The target is a reductase C-terminal domain-containing protein from Verrucomicrobiota.

Target sequence: MPYFWTEMFDLRLEFVGDFSLRPTRVALQGTYARKKFVARYYQGDRLRALLLSQAAPREVEAAKAELRTALGK

Starting nanobody, numbered sequentially: QVQLVESGGGSVQAGGSLRLSCAASGTDLESNLVGWFRQAPGKEREGVAALNERFFLTYYADSVKGRFTVSLDNAKNTVYLQMNSLKPEDTALYYCAAAPIGGRSSSRLSGSFYWGQGTQVTVSA

Folding the sequences together gives this model.
């Protein structure tokens, strides 16, 4: 499972999945203005990557599990 | 081999506008998390705005929301910072920075930004 993270300003950003391809659709939970958010990136209807900001460790593990399920493990 | 060159800084009165540019070579900014940072004398460097167009990521520091806009011109491989309604507290040396996104499966990106030399912005009352 591809995973990396960075700190930008006062945000901890965590990247899960394939960030090498341009998504066709994004679904944002939360807002960038509130600093805590989850962005889901799709190719068609298939979830390919998630970006989490200010996430708890369990939220990151849940995102990894969500992506594994979408990709067929 | 990655180079980032900022331009467009200068002096302006409060309420004025400036547009900063950051031209890149050696990497495509579209595939990077690109940001603007600033450092005022005696203060720590702070983030101002960040963008990755491919992943619909845009972020602004609270102090600049509604006044500054970050944008990318892929054809020119150049990121811009449009600064409106400038205030004396915006006075700083402004830096462009870029960190690649993708192509890494399990690496940390902390401290991996490429940095420009900076361009001075001075806002007088």

All structures and binding outcomes here are computed predictions, with no affinity measurements behind them.

## Step 1: F55G and S106F

Q: What do F55G in the binder's CDR2 and S106F in CDR3 do?

A: The pair is predicted to be damaging. F55 originally packs against target F19, P23 and Y41, while S106 only grazes target Y3. The variant cannot be placed reliably, so its contacts are unknown, though removing the ring plausibly hurts.

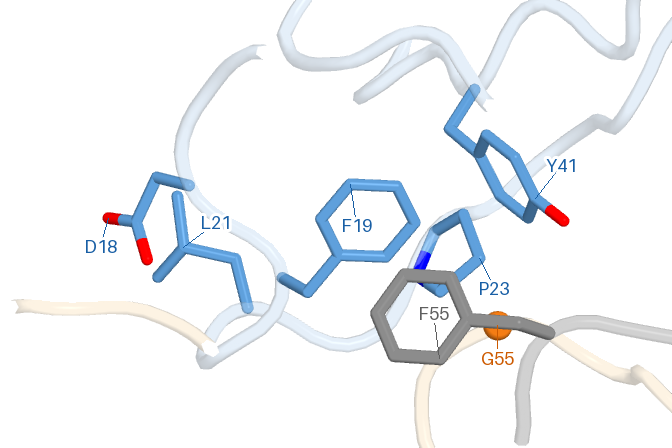
F55G beside target F19, P23 and Y41, with the old side chain gray, the new orange and the target blue. These views use one predicted model apiece and draw its polar contacts as dashes; the description keeps to bonds found in a majority of the models.

## Step 2: E30D and R108N

Q: How does E30D in CDR1 fare alongside R108N in CDR3?

A: Predicted binding is improved, and both substitutions enter the parent sequence. The salt bridge from position 30 to target R22 fades, but N108 rests against target W5, where arginine had no stable contact. Binder R54, S107 and S110 gain hydrogen bonds to target S20, W5 and T6, respectively, suggesting better-seated loops.

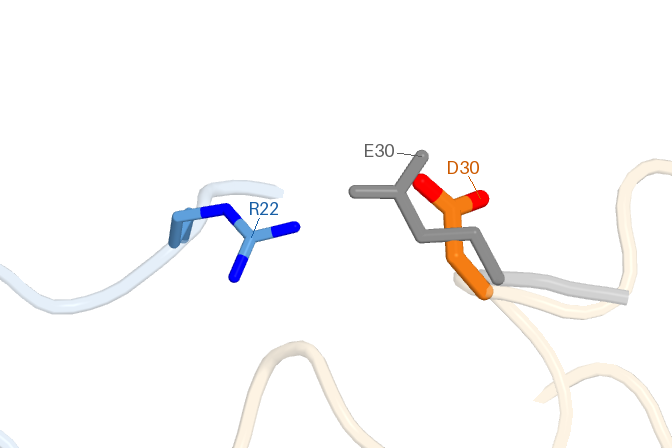
E30D beside target R22.

## Step 3: S107G

Q: What happens with S107G in CDR3?

A: It is predicted to be helpful and is carried forward. The backbone hydrogen bond to target W5 persists. Binder Y59 and G103 gain hydrogen bonds to target D10 and S20, while L109 leaves target F4. Glycine's flexibility may let the loop settle.

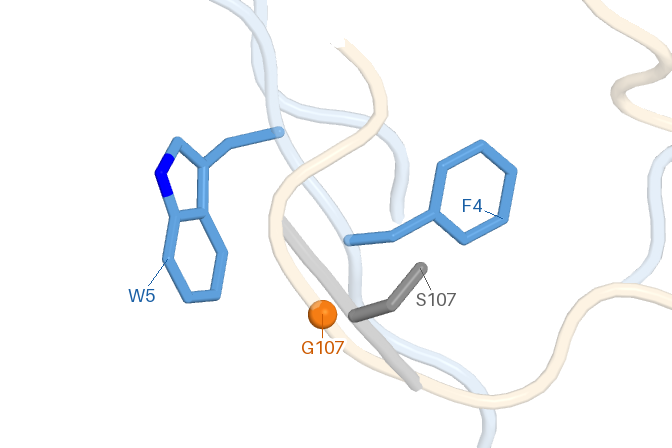
S107G beside target F4 and W5.

## Step 4: F56G and L109P

Q: What follows from F56G in CDR2 with L109P in CDR3?

A: The result is a large predicted loss. In the parent sequence, F56 lies against target P23 and V26, and L109 against target T6 and F15, with a backbone hydrogen bond to W5. No dependable pose emerges, but glycine offers no side chain and proline no backbone NH, so either could be responsible.

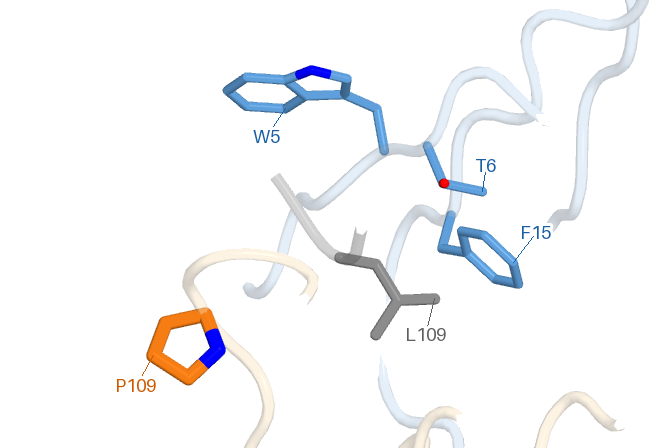
L109P, overlaid on the earlier pose, beside target W5, T6 and F15.

## Step 5: R104G

Q: How does the design respond to R104G in CDR3?

A: Predicted binding is reduced. R104 packs against target F4, whereas glycine makes no lasting contact. Binder S105 and L109 take over at F4, but G103 loses its hydrogen bond to target S20. Arginine's long side chain may both cover the ring and steady the loop.

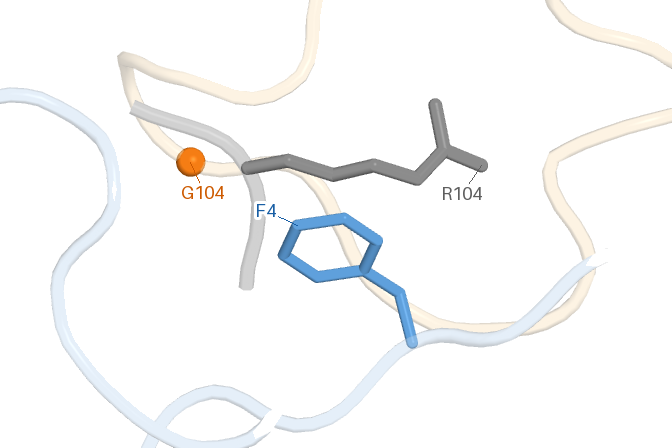
R104G beside target F4.

## Step 6: F55L and S110G

Q: What about F55L in CDR2 with S110G in CDR3?

A: Together they are predicted to be harmful. Leucine retains target F19 and Y41 but no longer reaches P23, and glycine lacks serine's hydrogen bond to target T6. Either missing contact could matter.

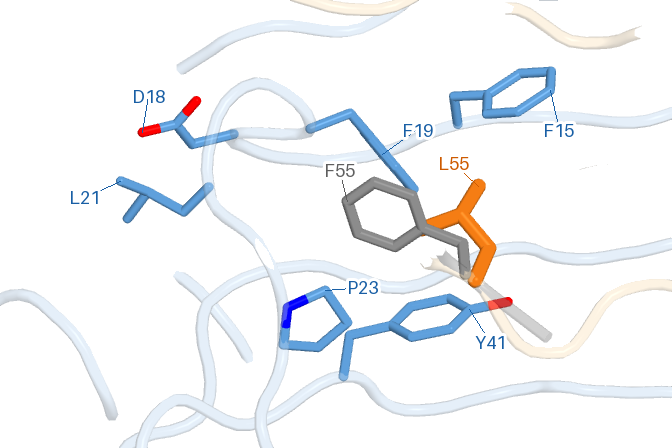
F55L beside target F19, P23 and Y41.

## Step 7: I101Y and G102I

Q: What comes of the CDR3 neighbours I101Y and G102I?

A: They are predicted to be severely damaging. Tyrosine keeps isoleucine's contacts with target F4 and F19 but loses F15. I102 presses against target S20, which glycine only brushed, and binder G103 loses its hydrogen bond there. The added bulk may crowd the loop.

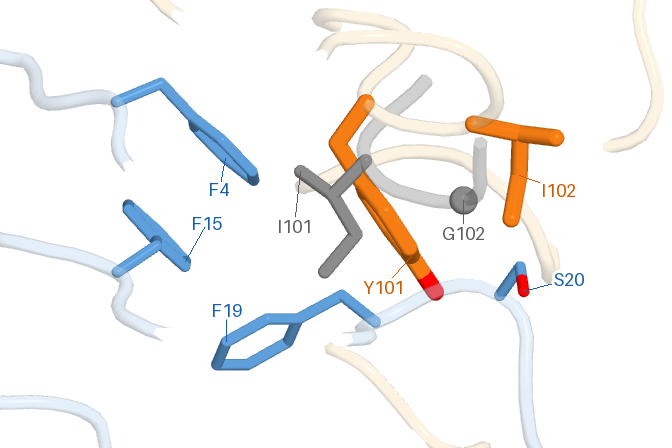
I101Y and G102I beside target F4, F15, F19 and S20.

## Step 8: I101L and N108Y

Q: Where do I101L and N108Y, both in CDR3, lead?

A: Predicted binding is sharply reduced. Leucine preserves the packing against target F4, F15 and F19, but tyrosine gives up asparagine's contact with target W5. Binder G103, R104 and S105 also lose contacts. Position 108 is the likelier cause, though the pairing leaves this open.

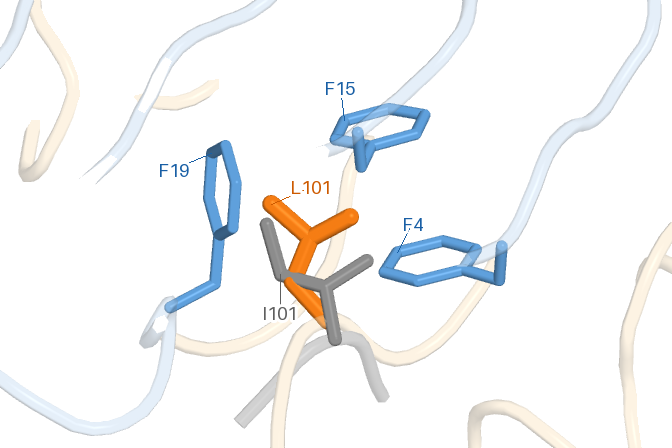
I101L beside target F4, F15 and F19.

## Step 9: R104L and S110R

Q: What is the effect of R104L with S110R in CDR3?

A: This brings a predicted loss. Leucine still covers target F4, but R110 only skims target T6, where serine made a hydrogen bond. Binder G103 also loses its bond to target S20, so the contact with F4 seems insufficient to compensate.

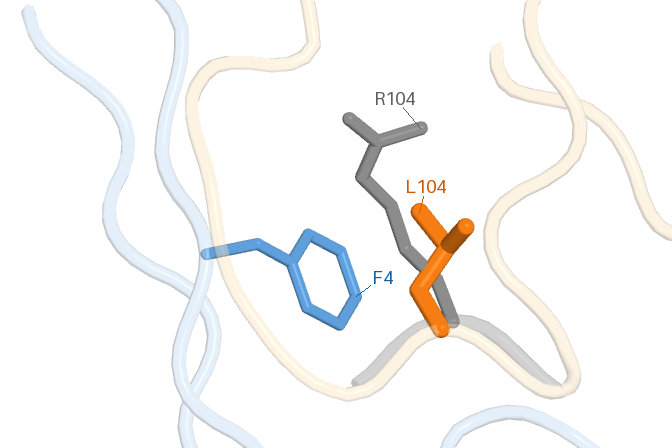
R104L beside target F4.

## Step 10: F56L

Q: What does F56L in CDR2 do?

A: It is predicted to be tolerated, with about the same outcome, and the parent sequence keeps F56. Leucine loses target P23 but retains V26 and the backbone hydrogen bond to target Y32. A nonaromatic hydrophobic side chain apparently suffices.

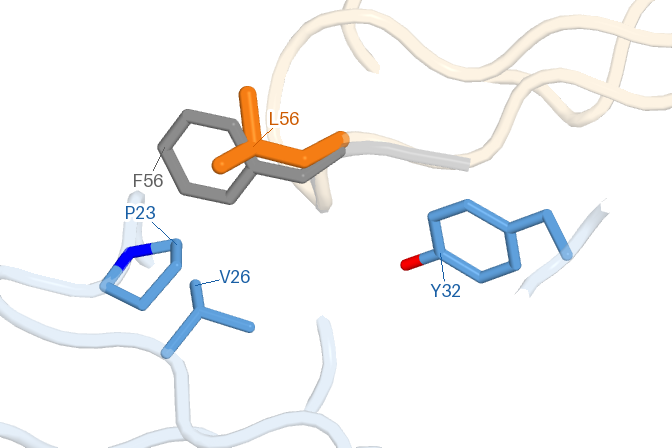
F56L beside target P23, V26 and Y32.

## Step 11: L109G and S110W

Q: How do L109G and S110W fare in CDR3?

A: They are predicted to be very harmful. Position 109 loses its packing against target T6 and F15 and its backbone bond to W5. Tryptophan reaches target M8 and F9 but forfeits serine's hydrogen bond to T6. The new hydrophobic contact seems a poor exchange for this hold on the target strand.

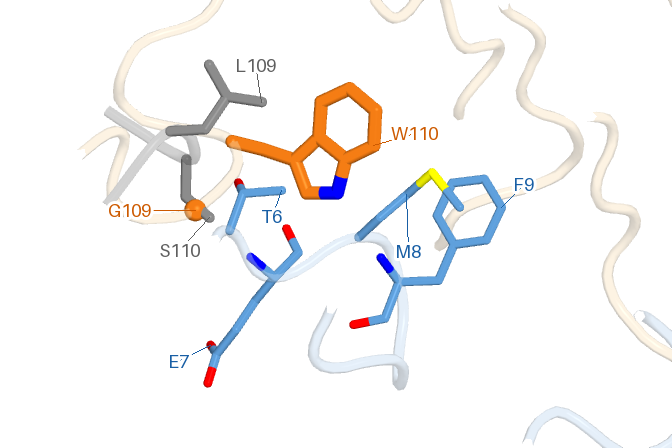
L109G and S110W beside target T6, E7, M8 and F9, with the old binder overlaid on the new pose.

## Step 12: N108R

Q: What if N108R restores the starting residue in CDR3?

A: A large predicted loss follows. Arginine fails to keep asparagine's contact with target W5, binder R54 and G103 lose their bonds to target S20, and R104 leaves target F4. This single substitution supports a role for N108 in step 2, perhaps because a compact side chain fits best beside W5.

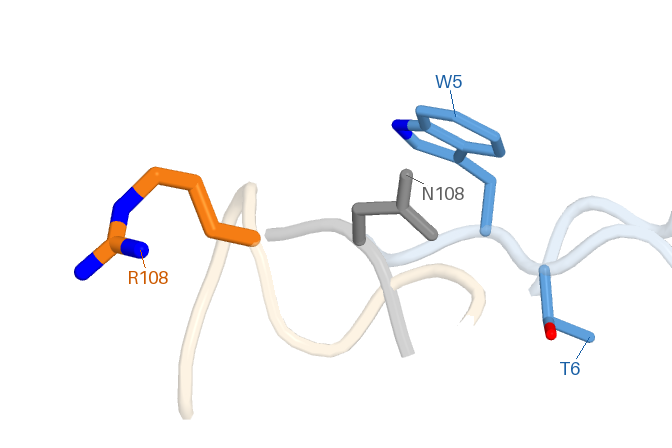
N108R beside target W5 and T6.

## Step 13: F56L and L57K

Q: What happens when F56L is paired with L57K in CDR2?

A: Predicted binding is greatly reduced. The pose shifts, and neither position holds a stable contact, including the former packing of L57 against target L51. Since F56L alone is predicted to be harmless, lysine is the likely cause, its charge being ill suited to a hydrophobic patch.

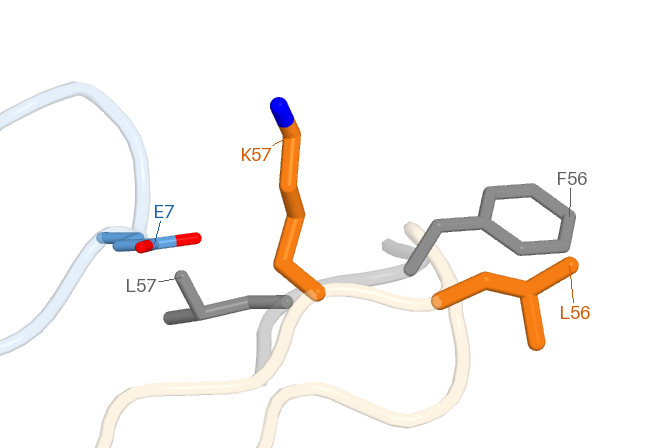
F56L and L57K with target E7, the old binder overlaid on the new pose.

## Step 14: D30L and L57T

Q: How about D30L in CDR1 with L57T in CDR2?

A: The combination is predicted to be highly damaging. In the current parent sequence, D30 forms a salt bridge with target R22 and L57 contacts target L51. The variant's placement is too uncertain to interpret, but leucine cannot form that bridge, and threonine is smaller and more polar than L57.

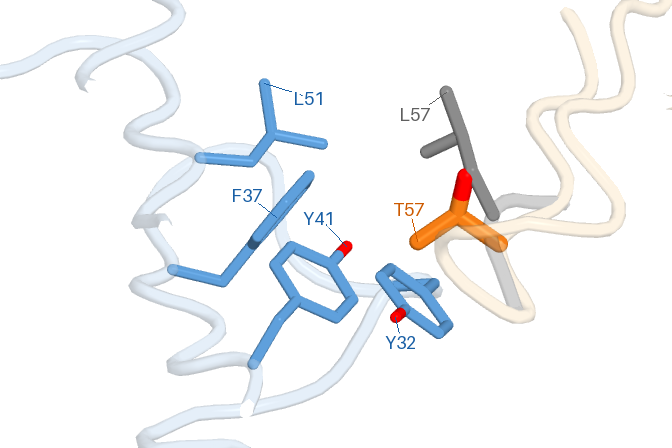
L57T, overlaid on the earlier pose, beside target Y32, F37, Y41 and L51.

## Step 15: G102I and G107E

Q: What results from G102I with G107E in CDR3?

A: Predicted binding is much reduced. I102 again meets target S20, while glutamate loses glycine's backbone bond to target W5 and only grazes Y3 and F4. Binder I101 also leaves target F19. Both positions may have little room for larger side chains.

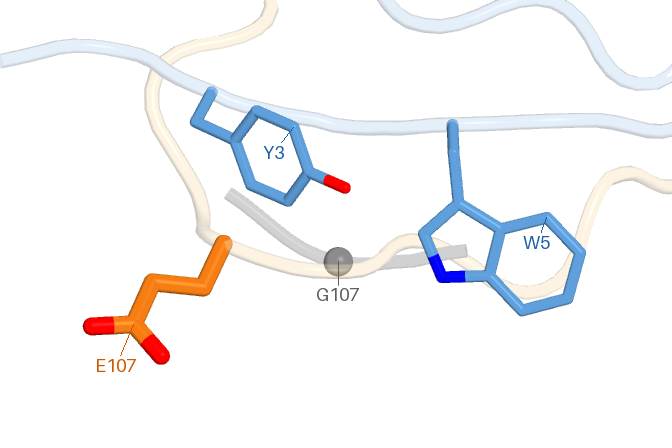
G107E beside target Y3 and W5.

## Step 16: G102A and S105R

Q: What do G102A and S105R do in CDR3?

A: They are predicted to be advantageous, and both are kept. Alanine packs against target S20, where glycine made little contact, and arginine retains serine's backbone bond to target Y3. Binder R54 gains target L21, while I101 loses F15. A methyl group may fit where isoleucine crowds, but neither substitution is tested alone.

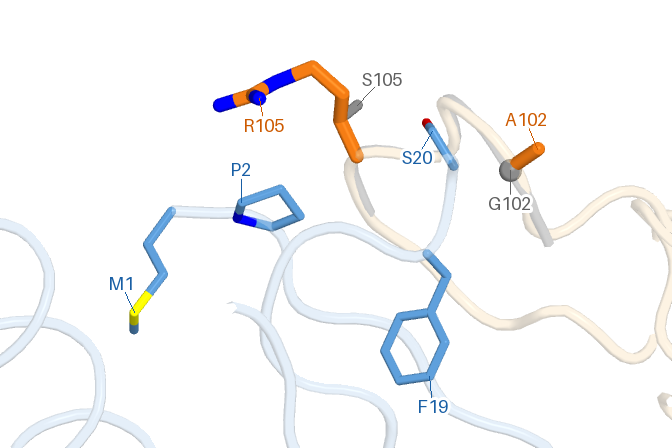
G102A and S105R beside target M1, P2, F19 and S20.

## What this target wants

The best design carries E30D, G102A, S105R, S107G and R108N, a large predicted gain over the start, and its interface is modelled with confidence.

Final sequence: QVQLVESGGGSVQAGGSLRLSCAASGTDLDSNLVGWFRQAPGKEREGVAALNERFFLTYYADSVKGRFTVSLDNAKNTVYLQMNSLKPEDTALYYCAAAPIAGRRSGNLSGSFYWGQGTQVTVSA

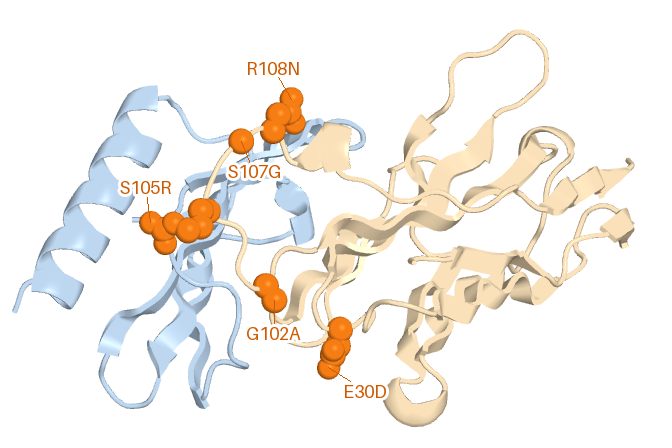
The final complex, with the target pale blue, the binder pale orange and side chains differing from the start as orange spheres.

The predictions favor hydrophobic CDR2 side chains: phenylalanine at 55 against target F19, P23 and Y41, phenylalanine or leucine at 56 against V26, and leucine at 57 against L51. Binder L33, F37, A50 and Y59 cover target M8 and F9 throughout the final pose, although no step varies them.

In CDR3, they favor backbone hydrogen bonds from positions 105, 107 and 109 to target Y3 and W5, and from G103 to target S20. The preferred side chains are small at 102, glycine at 107, asparagine at 108 and serine at 110 for bonding to target T6. Binder I101 and R104 cover target F4, while L109 covers F15.

The predictions discourage bulk at 102, 107, 108 and 110, polar or charged residues at 57, and stripping side chains from 55, 56, 104 or 109. Much of this rests on paired substitutions, with single changes isolating only positions 56, 104, 107 and 108.